# Designing an antibody Fv against a secreted protein from Gammaproteobacteria

The target is a secreted protein from Gammaproteobacteria, or one domain of it: MRYLMGCLMLSVSSVSMATEAQMKQWEKMDRCSNAAYITVNVLESSADGMQQEIALQGSIKGLKTNTKLGAATPTENELRGSYNFLLRVSAGMPRPYAKREHDWLVAQAASACSLWVPD

The starting Fv, numbered sequentially along each chain: VH: EVKLVESGEGLVKPGGSLKLSCAASGFTFSEYGMSWVRQTPEKRLDWVAYISISGSYIYYADTVKGRFTISRDNARNTLYLQMSSLKSEDTAMYYCTRGSPRRYEYYMDVWGTGTTVTVSS VL: DIVMTQSQKFMSTSVGDRVSVTCKASQNIIRRLAWYQQKSGQSPKVVIYSARFRQSGVPDRFTGSGSGTDFTLTISNVQSEDLAEYFCHQDTWDSYTFGGGTKLEIK

In silico complex, binder last:
Amino acid sequence: MRYLMGCLMLSVSSVSMATEAQMKQWEKMDRCSNAAYITVNVLESSADGMQQEIALQGSIKGLKTNTKLGAATPTENELRGSYNFLLRVSAGMPRPYAKREHDWLVAQAASACSLWVPD
Amino acid sequence: EVKLVESGEGLVKPGGSLKLSCAASGFTFSEYGMSWVRQTPEKRLDWVAYISISGSYIYYADTVKGRFTISRDNARNTLYLQMSSLKSEDTAMYYCTRGSPRRYEYYMDVWGTGTTVTVSS
Amino acid sequence: DIVMTQSQKFMSTSVGDRVSVTCKASQNIIRRLAWYQQKSGQSPKVVIYSARFRQSGVPDRFTGSGSGTDFTLTISNVQSEDLAEYFCHQDTWDSYTFGGGTKLEIK
């Protein structure tokens, strides 16, 4: 049986619109959380900016081939924005990051991405 | 206590259908991505399907794509797996699993007790 | 699919020893790796996530290490209750595959 969610949502449009806005916000947060996690690991992999750029480009390439993330796949803007933000915020923090610092960096970058980085 | 309890076990013939359910309790169900994972008689673990908190992301293992449908009812704290066109290689213990509390990780931090699906002539 | 390989199917050790279970990914998965413990007759239980962080309630004798393609679960001061099968699992951008498992036997 083929079921089209769009058809059902049209029949309850006012509730669907509020739910749709919530879903888009959750998708943005999921994309930004993934971008933050990837880029914290990029920063942790090397202190050298050239090596970090190589790792970031490798991650972008890997994400283009991974359909399993779907709508949670970060955009290139979200990855680059998270990376640029983390370069500033992580300055002076020793590597590898302890769990507390790792989680804090991911949370800060995800928040900044969701608020300030366009899709 | 965080708890996941599967039901819907069955013996079905090849080509048959079966629907599994998973009742969740002890946590806010709507805040977690959920998966089905199966363990074959050879003890191999195979991820089957994933559904995000809102149901907006749904992913299937290639071996079940087009035959299985994962769904959730956040109001009833229940996860479902509708299985169709069943094959002998679908025989396994099926686990309901809760995803990581972190949105960027998809490992299974809580596993249910499992329910058995047997596909045999 | 990303293939997760646990080359040792069985390992035997004694209480008090140190043992290491290895897992190799066919592609770079960064640190998107979890370790699961499954005791006989029980469901799997996550012990390590993100390659190196312990799940709440897991003893500190369990440590995870590695990044990229080569990963290790180390159990120091092995206890009899550590008798289990251990599976690695990648949760990155491909099919969420598991390793074949390593059964730890305690003498």

All structures and binding outcomes here are computed predictions, not laboratory measurements.

## CDR-L2 and CDR-H3

The first variant carries light-chain F53Y, in CDR-L2, where the phenylalanine rests against target K99 and H102. Introduced into this binder, F53Y is a predicted setback for binding, and the starting design remains the current lead. The variant cannot be placed reliably on the target, so we can only infer that the added hydroxyl suits this spot poorly.

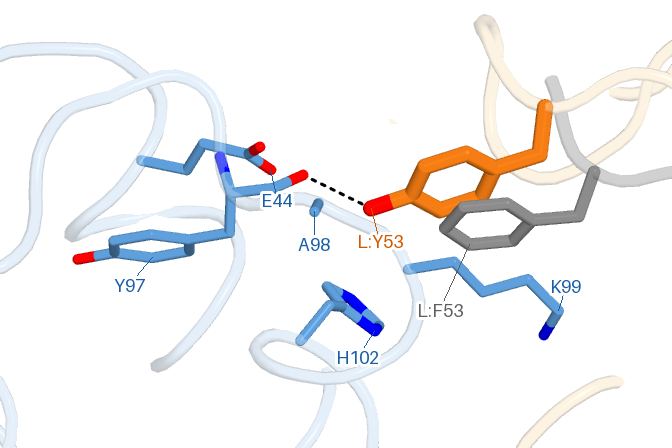
Light-chain F53Y near target K99 and H102, with the old side chain gray, the new one orange and target residues blue. These views use one predicted model apiece and draw its polar contacts as dashes; only those that persist from model to model count as bonds in the text.

Heavy-chain R103N replaces a CDR-H3 arginine that forms a salt bridge with target D30. The variant is expected to bind more loosely than the current lead and is dropped. Its placement is uncertain, but asparagine is short and neutral, so losing the charge pair is a likely cause.

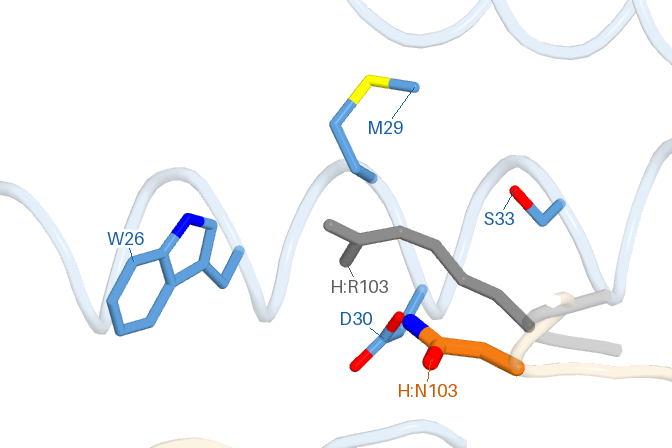
Heavy-chain R103N laid onto the earlier design's pose, near target W26, M29, D30 and S33.

## Around target Y37

Light-chain R32F changes a CDR-L1 arginine that hydrogen-bonds to target N34 and lies against target Y37. For this variant, the predicted strength of binding grows, and it becomes the current lead. The phenylalanine contacts target Y37, I38 and N41, suggesting that this helix face favors a nonpolar ring over a flexible, charged side chain. Elsewhere, heavy-chain E105 gains a salt bridge with target K99, while heavy-chain Y59 loses hydrogen bonds to the target backbone.

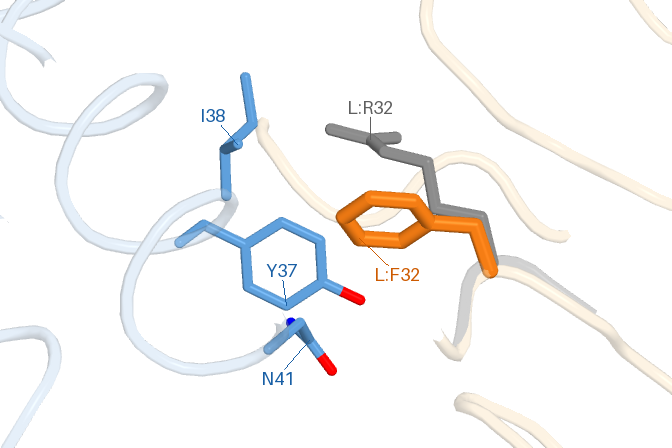
Light-chain R32F beside target Y37, I38 and N41, with the old binder laid onto the new pose.

Heavy-chain Y104H alters a CDR-H3 tyrosine that touches target Y37 and V106. Alone, Y104H is predicted to be strongly unfavorable for binding, and the current lead stays. No dependable pose emerges. In these surroundings, the smaller, more polar ring may leave too little nonpolar contact around target Y37.

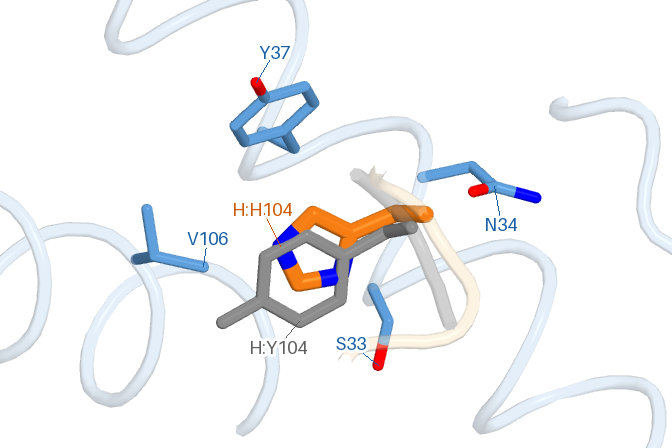
Heavy-chain Y104H among target S33, N34, Y37 and V106.

## Aromatic side chains across the interface

Light-chain F53L returns to the ring beside target K99 and H102. Against the target, F53L makes for a much worse binder in the prediction and is discarded. The new contacts cannot be trusted. Since both leucine and tyrosine fall short, the site probably prefers a side chain that is at once flat and nonpolar.

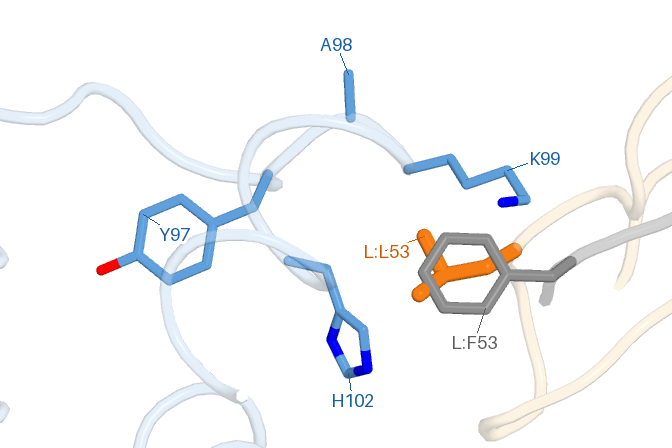
Light-chain F53L beside target Y97, A98, K99 and H102.

The next variant combines heavy-chain Y106N with light-chain F32S. The CDR-H3 tyrosine contacts target K68 and L69, and the phenylalanine covers target Y37, I38 and N41. Together, the mutations give a computed affinity that is severely compromised, and neither is kept. The modelled complex is unreliable. Trading two rings for small polar groups probably removes much buried surface, though the cost cannot be assigned to either one.

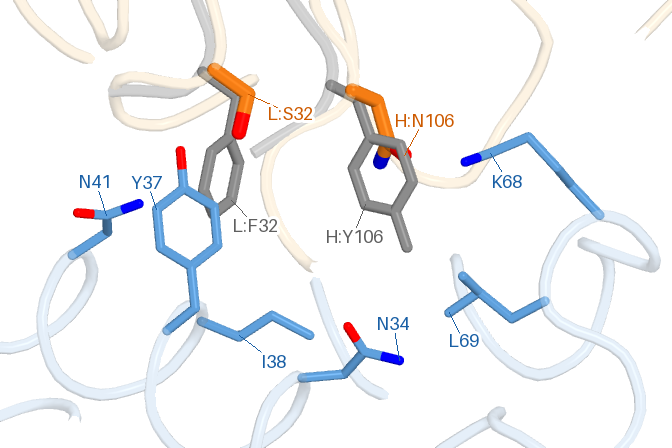
Light-chain F32S and heavy-chain Y106N, with target Y37, I38, N41, K68 and L69.

Light-chain Y96E replaces a CDR-L3 tyrosine lying along target K68. In this binder, Y96E is a large predicted setback and is not carried forward. Glutamate might seem a natural partner for lysine, but no convincing binding arrangement results. The ring may offer a surface for the lysine's hydrocarbon stem that a negative charge cannot replace.

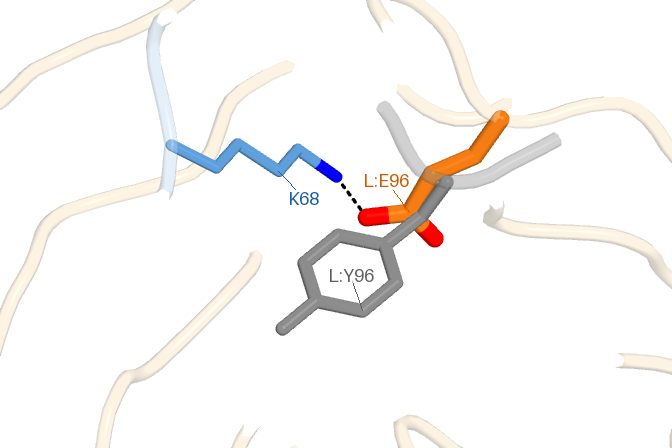
Light-chain Y96E next to target K68.

Light-chain F32L swaps the ring facing target Y37, I38 and N41 for a branched side chain. Binding is modelled as looser than in the current lead, so phenylalanine stays. Leucine still reaches target Y37 and N41, but both it and light-chain W93 are now out of contact with target I38. Nonpolar character alone seems insufficient here without the breadth of a ring.

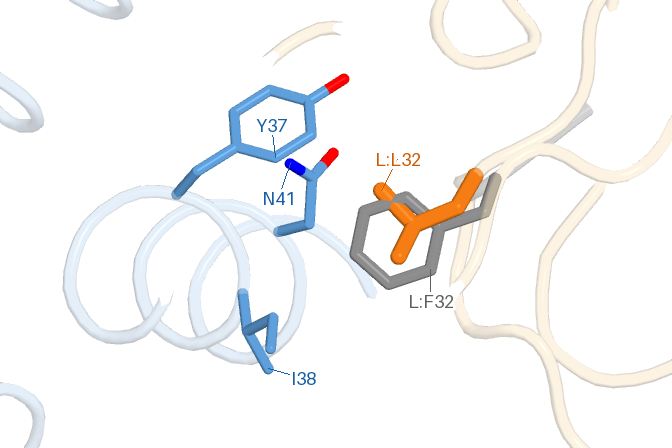
Light-chain F32L facing target Y37, I38 and N41.

## Where both chains meet target Y37

Heavy-chain Y104H now comes with light-chain S50I. The tyrosine touches target Y37 and V106, while the CDR-L2 serine hydrogen-bonds to target Y37. For this variant, predicted binding strengthens, and both mutations join light-chain R32F in the current lead.

The histidine meets target S33 and Y37, and the isoleucine also settles against Y37. Salt bridges appear between light-chain R31 and target E44, and between light-chain D91 and target K68. Y104H alone fares very poorly in the same background, so S50I makes the difference, perhaps by supplying nonpolar contact that histidine lacks. S50I is not tested alone, so whether the histidine helps or is merely tolerated is unknown.

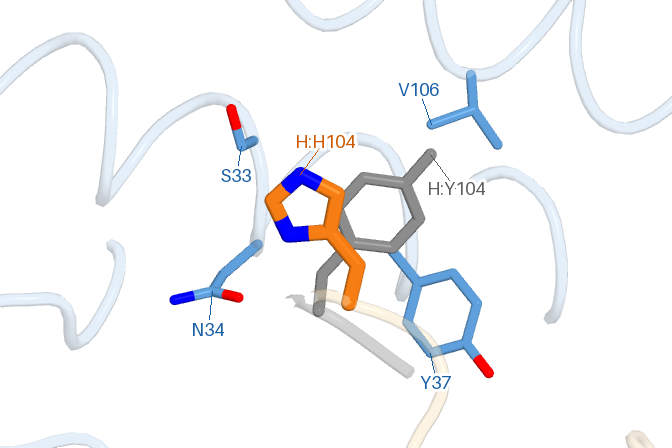
Heavy-chain Y104H in the double variant, with target S33, N34, Y37 and V106.

## CDR-L3 and CDR-H3

Heavy-chain H104I is paired with light-chain W93S. The histidine contacts target S33 and Y37, and the CDR-L3 tryptophan lies across target S59, G62 and N66. The pair is predicted to be highly unfavorable for binding and is set aside. With two changes and no trustworthy pose, the cause is unresolved, although shrinking tryptophan to serine could leave a large gap.

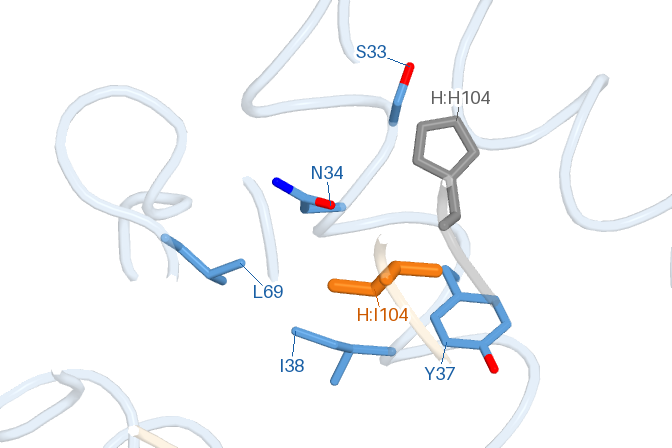
Heavy-chain H104I laid onto the earlier design's pose, near target S33, N34, Y37 and I38.

Light-chain W93N changes only that tryptophan over target S59, G62 and N66. It makes for a far worse predicted binder, and the current lead is unchanged. Although its position on the target is uncertain, this variant isolates the tryptophan's importance. Glycine leaves a shallow hollow on a helix, which a broad indole ring probably covers better than asparagine can.

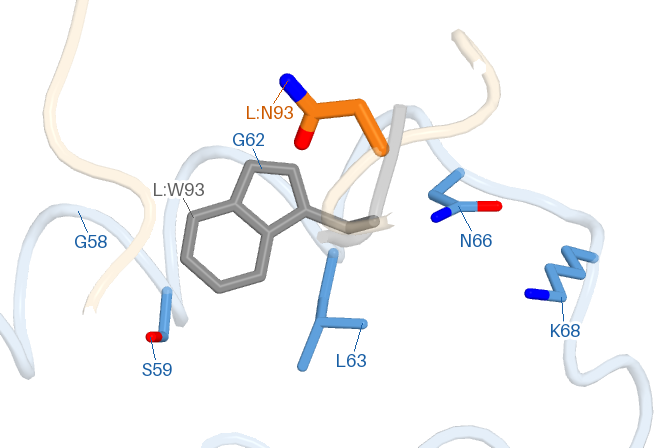
Light-chain W93N near target G58, S59, G62, L63 and N66.

Heavy-chain Y106F comes with light-chain D94S. In the current lead the tyrosine touches target Y37, and the CDR-L3 aspartate only grazes target K68. The mutations give a modelled affinity that is reduced, and both are dropped. The phenylalanine sits against target K68 and L69, the serine brushes target N66, and light-chain W93 trades its contact with target N66 for a backbone hydrogen bond to target K68. These shifts do not clearly explain the result.

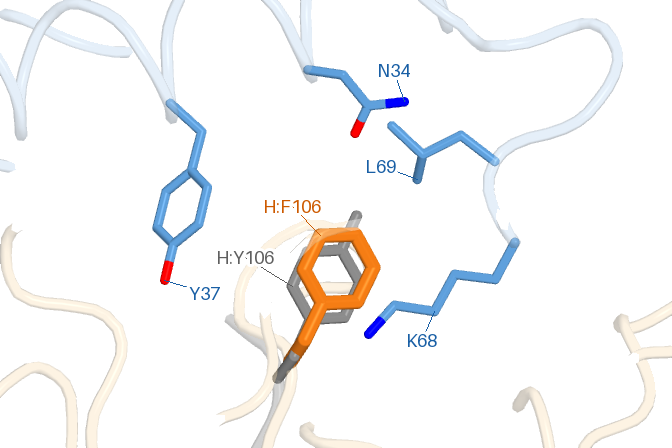
Heavy-chain Y106F with target N34, Y37, K68 and L69.

## Near target K99 and K68

Heavy-chain R102L replaces a CDR-H3 arginine that forms a salt bridge with target D103. Introduced into this binder, R102L is a predicted improvement and joins the current lead. The leucine makes no lasting contact with the target, but light-chain R31 gains a hydrogen bond to target N41, light-chain I50 reaches target H102, and light-chain W93 exchanges target N66 for G58. The benefit is probably indirect. The arginine sits near the positive target K99 in the starting design, so removing it may ease repulsion or let the loop settle differently.

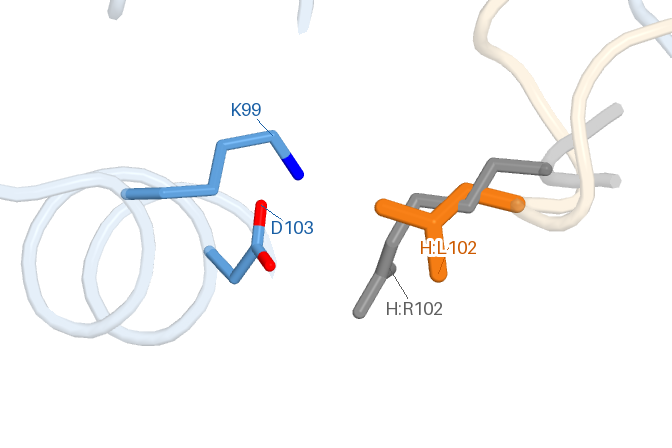
Heavy-chain R102L near target K99 and D103.

Light-chain Y96R revisits the tyrosine along target K68. The variant is expected to bind less tightly than the current lead and is not kept. Arginine hydrogen-bonds to the backbone of target T67, but the ring's contact is gone, as is the salt bridge between light-chain R52 and target E44. With both charges disfavored here, aromatic contact with the lysine is the likelier requirement.

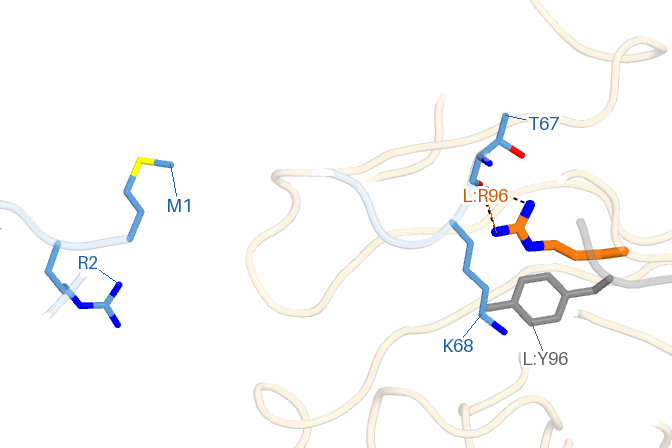
Light-chain Y96R near target T67 and K68.

## The whole interface

The best design carries light-chain R32F and S50I with heavy-chain R102L and Y104H. It is predicted to bind far better than the starting design, and its interface is modelled with confidence.

Its sequence: VH: EVKLVESGEGLVKPGGSLKLSCAASGFTFSEYGMSWVRQTPEKRLDWVAYISISGSYIYYADTVKGRFTISRDNARNTLYLQMSSLKSEDTAMYYCTRGSPLRHEYYMDVWGTGTTVTVSS VL: DIVMTQSQKFMSTSVGDRVSVTCKASQNIIRFLAWYQQKSGQSPKVVIYIARFRQSGVPDRFTGSGSGTDFTLTISNVQSEDLAEYFCHQDTWDSYTFGGGTKLEIK

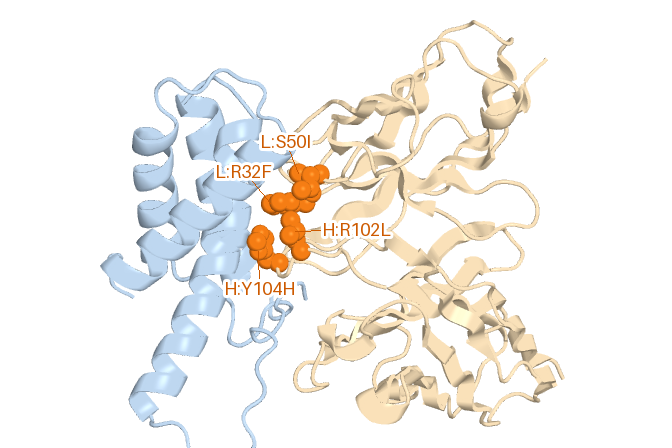
The final complex, with the target pale blue, the binder pale orange and the side chains that differ from the start as orange spheres.

The predictions favor an interface carried by light-chain aromatics: F32 against target Y37, I38 and N41; F53 against target A98, K99 and H102; W93 over target G58, S59, G62 and L63; and Y96 along target K68. Beside target Y37, histidine at heavy-chain 104 is favored only in the company of light-chain I50.

Charge pairs surround these rings. The predictions favor keeping heavy-chain R103 opposite target D30. Light-chain R31 and R52 pair with target E44, light-chain D91 with target K68, and heavy-chain E105 with target K99, though no variant tests these. At heavy-chain 102, uncharged leucine is preferred even at the cost of a salt bridge.

The changes to avoid, according to the predictions, are replacing those light-chain rings with smaller side chains, adding a hydroxyl at light-chain 53, and placing either charge at light-chain 96.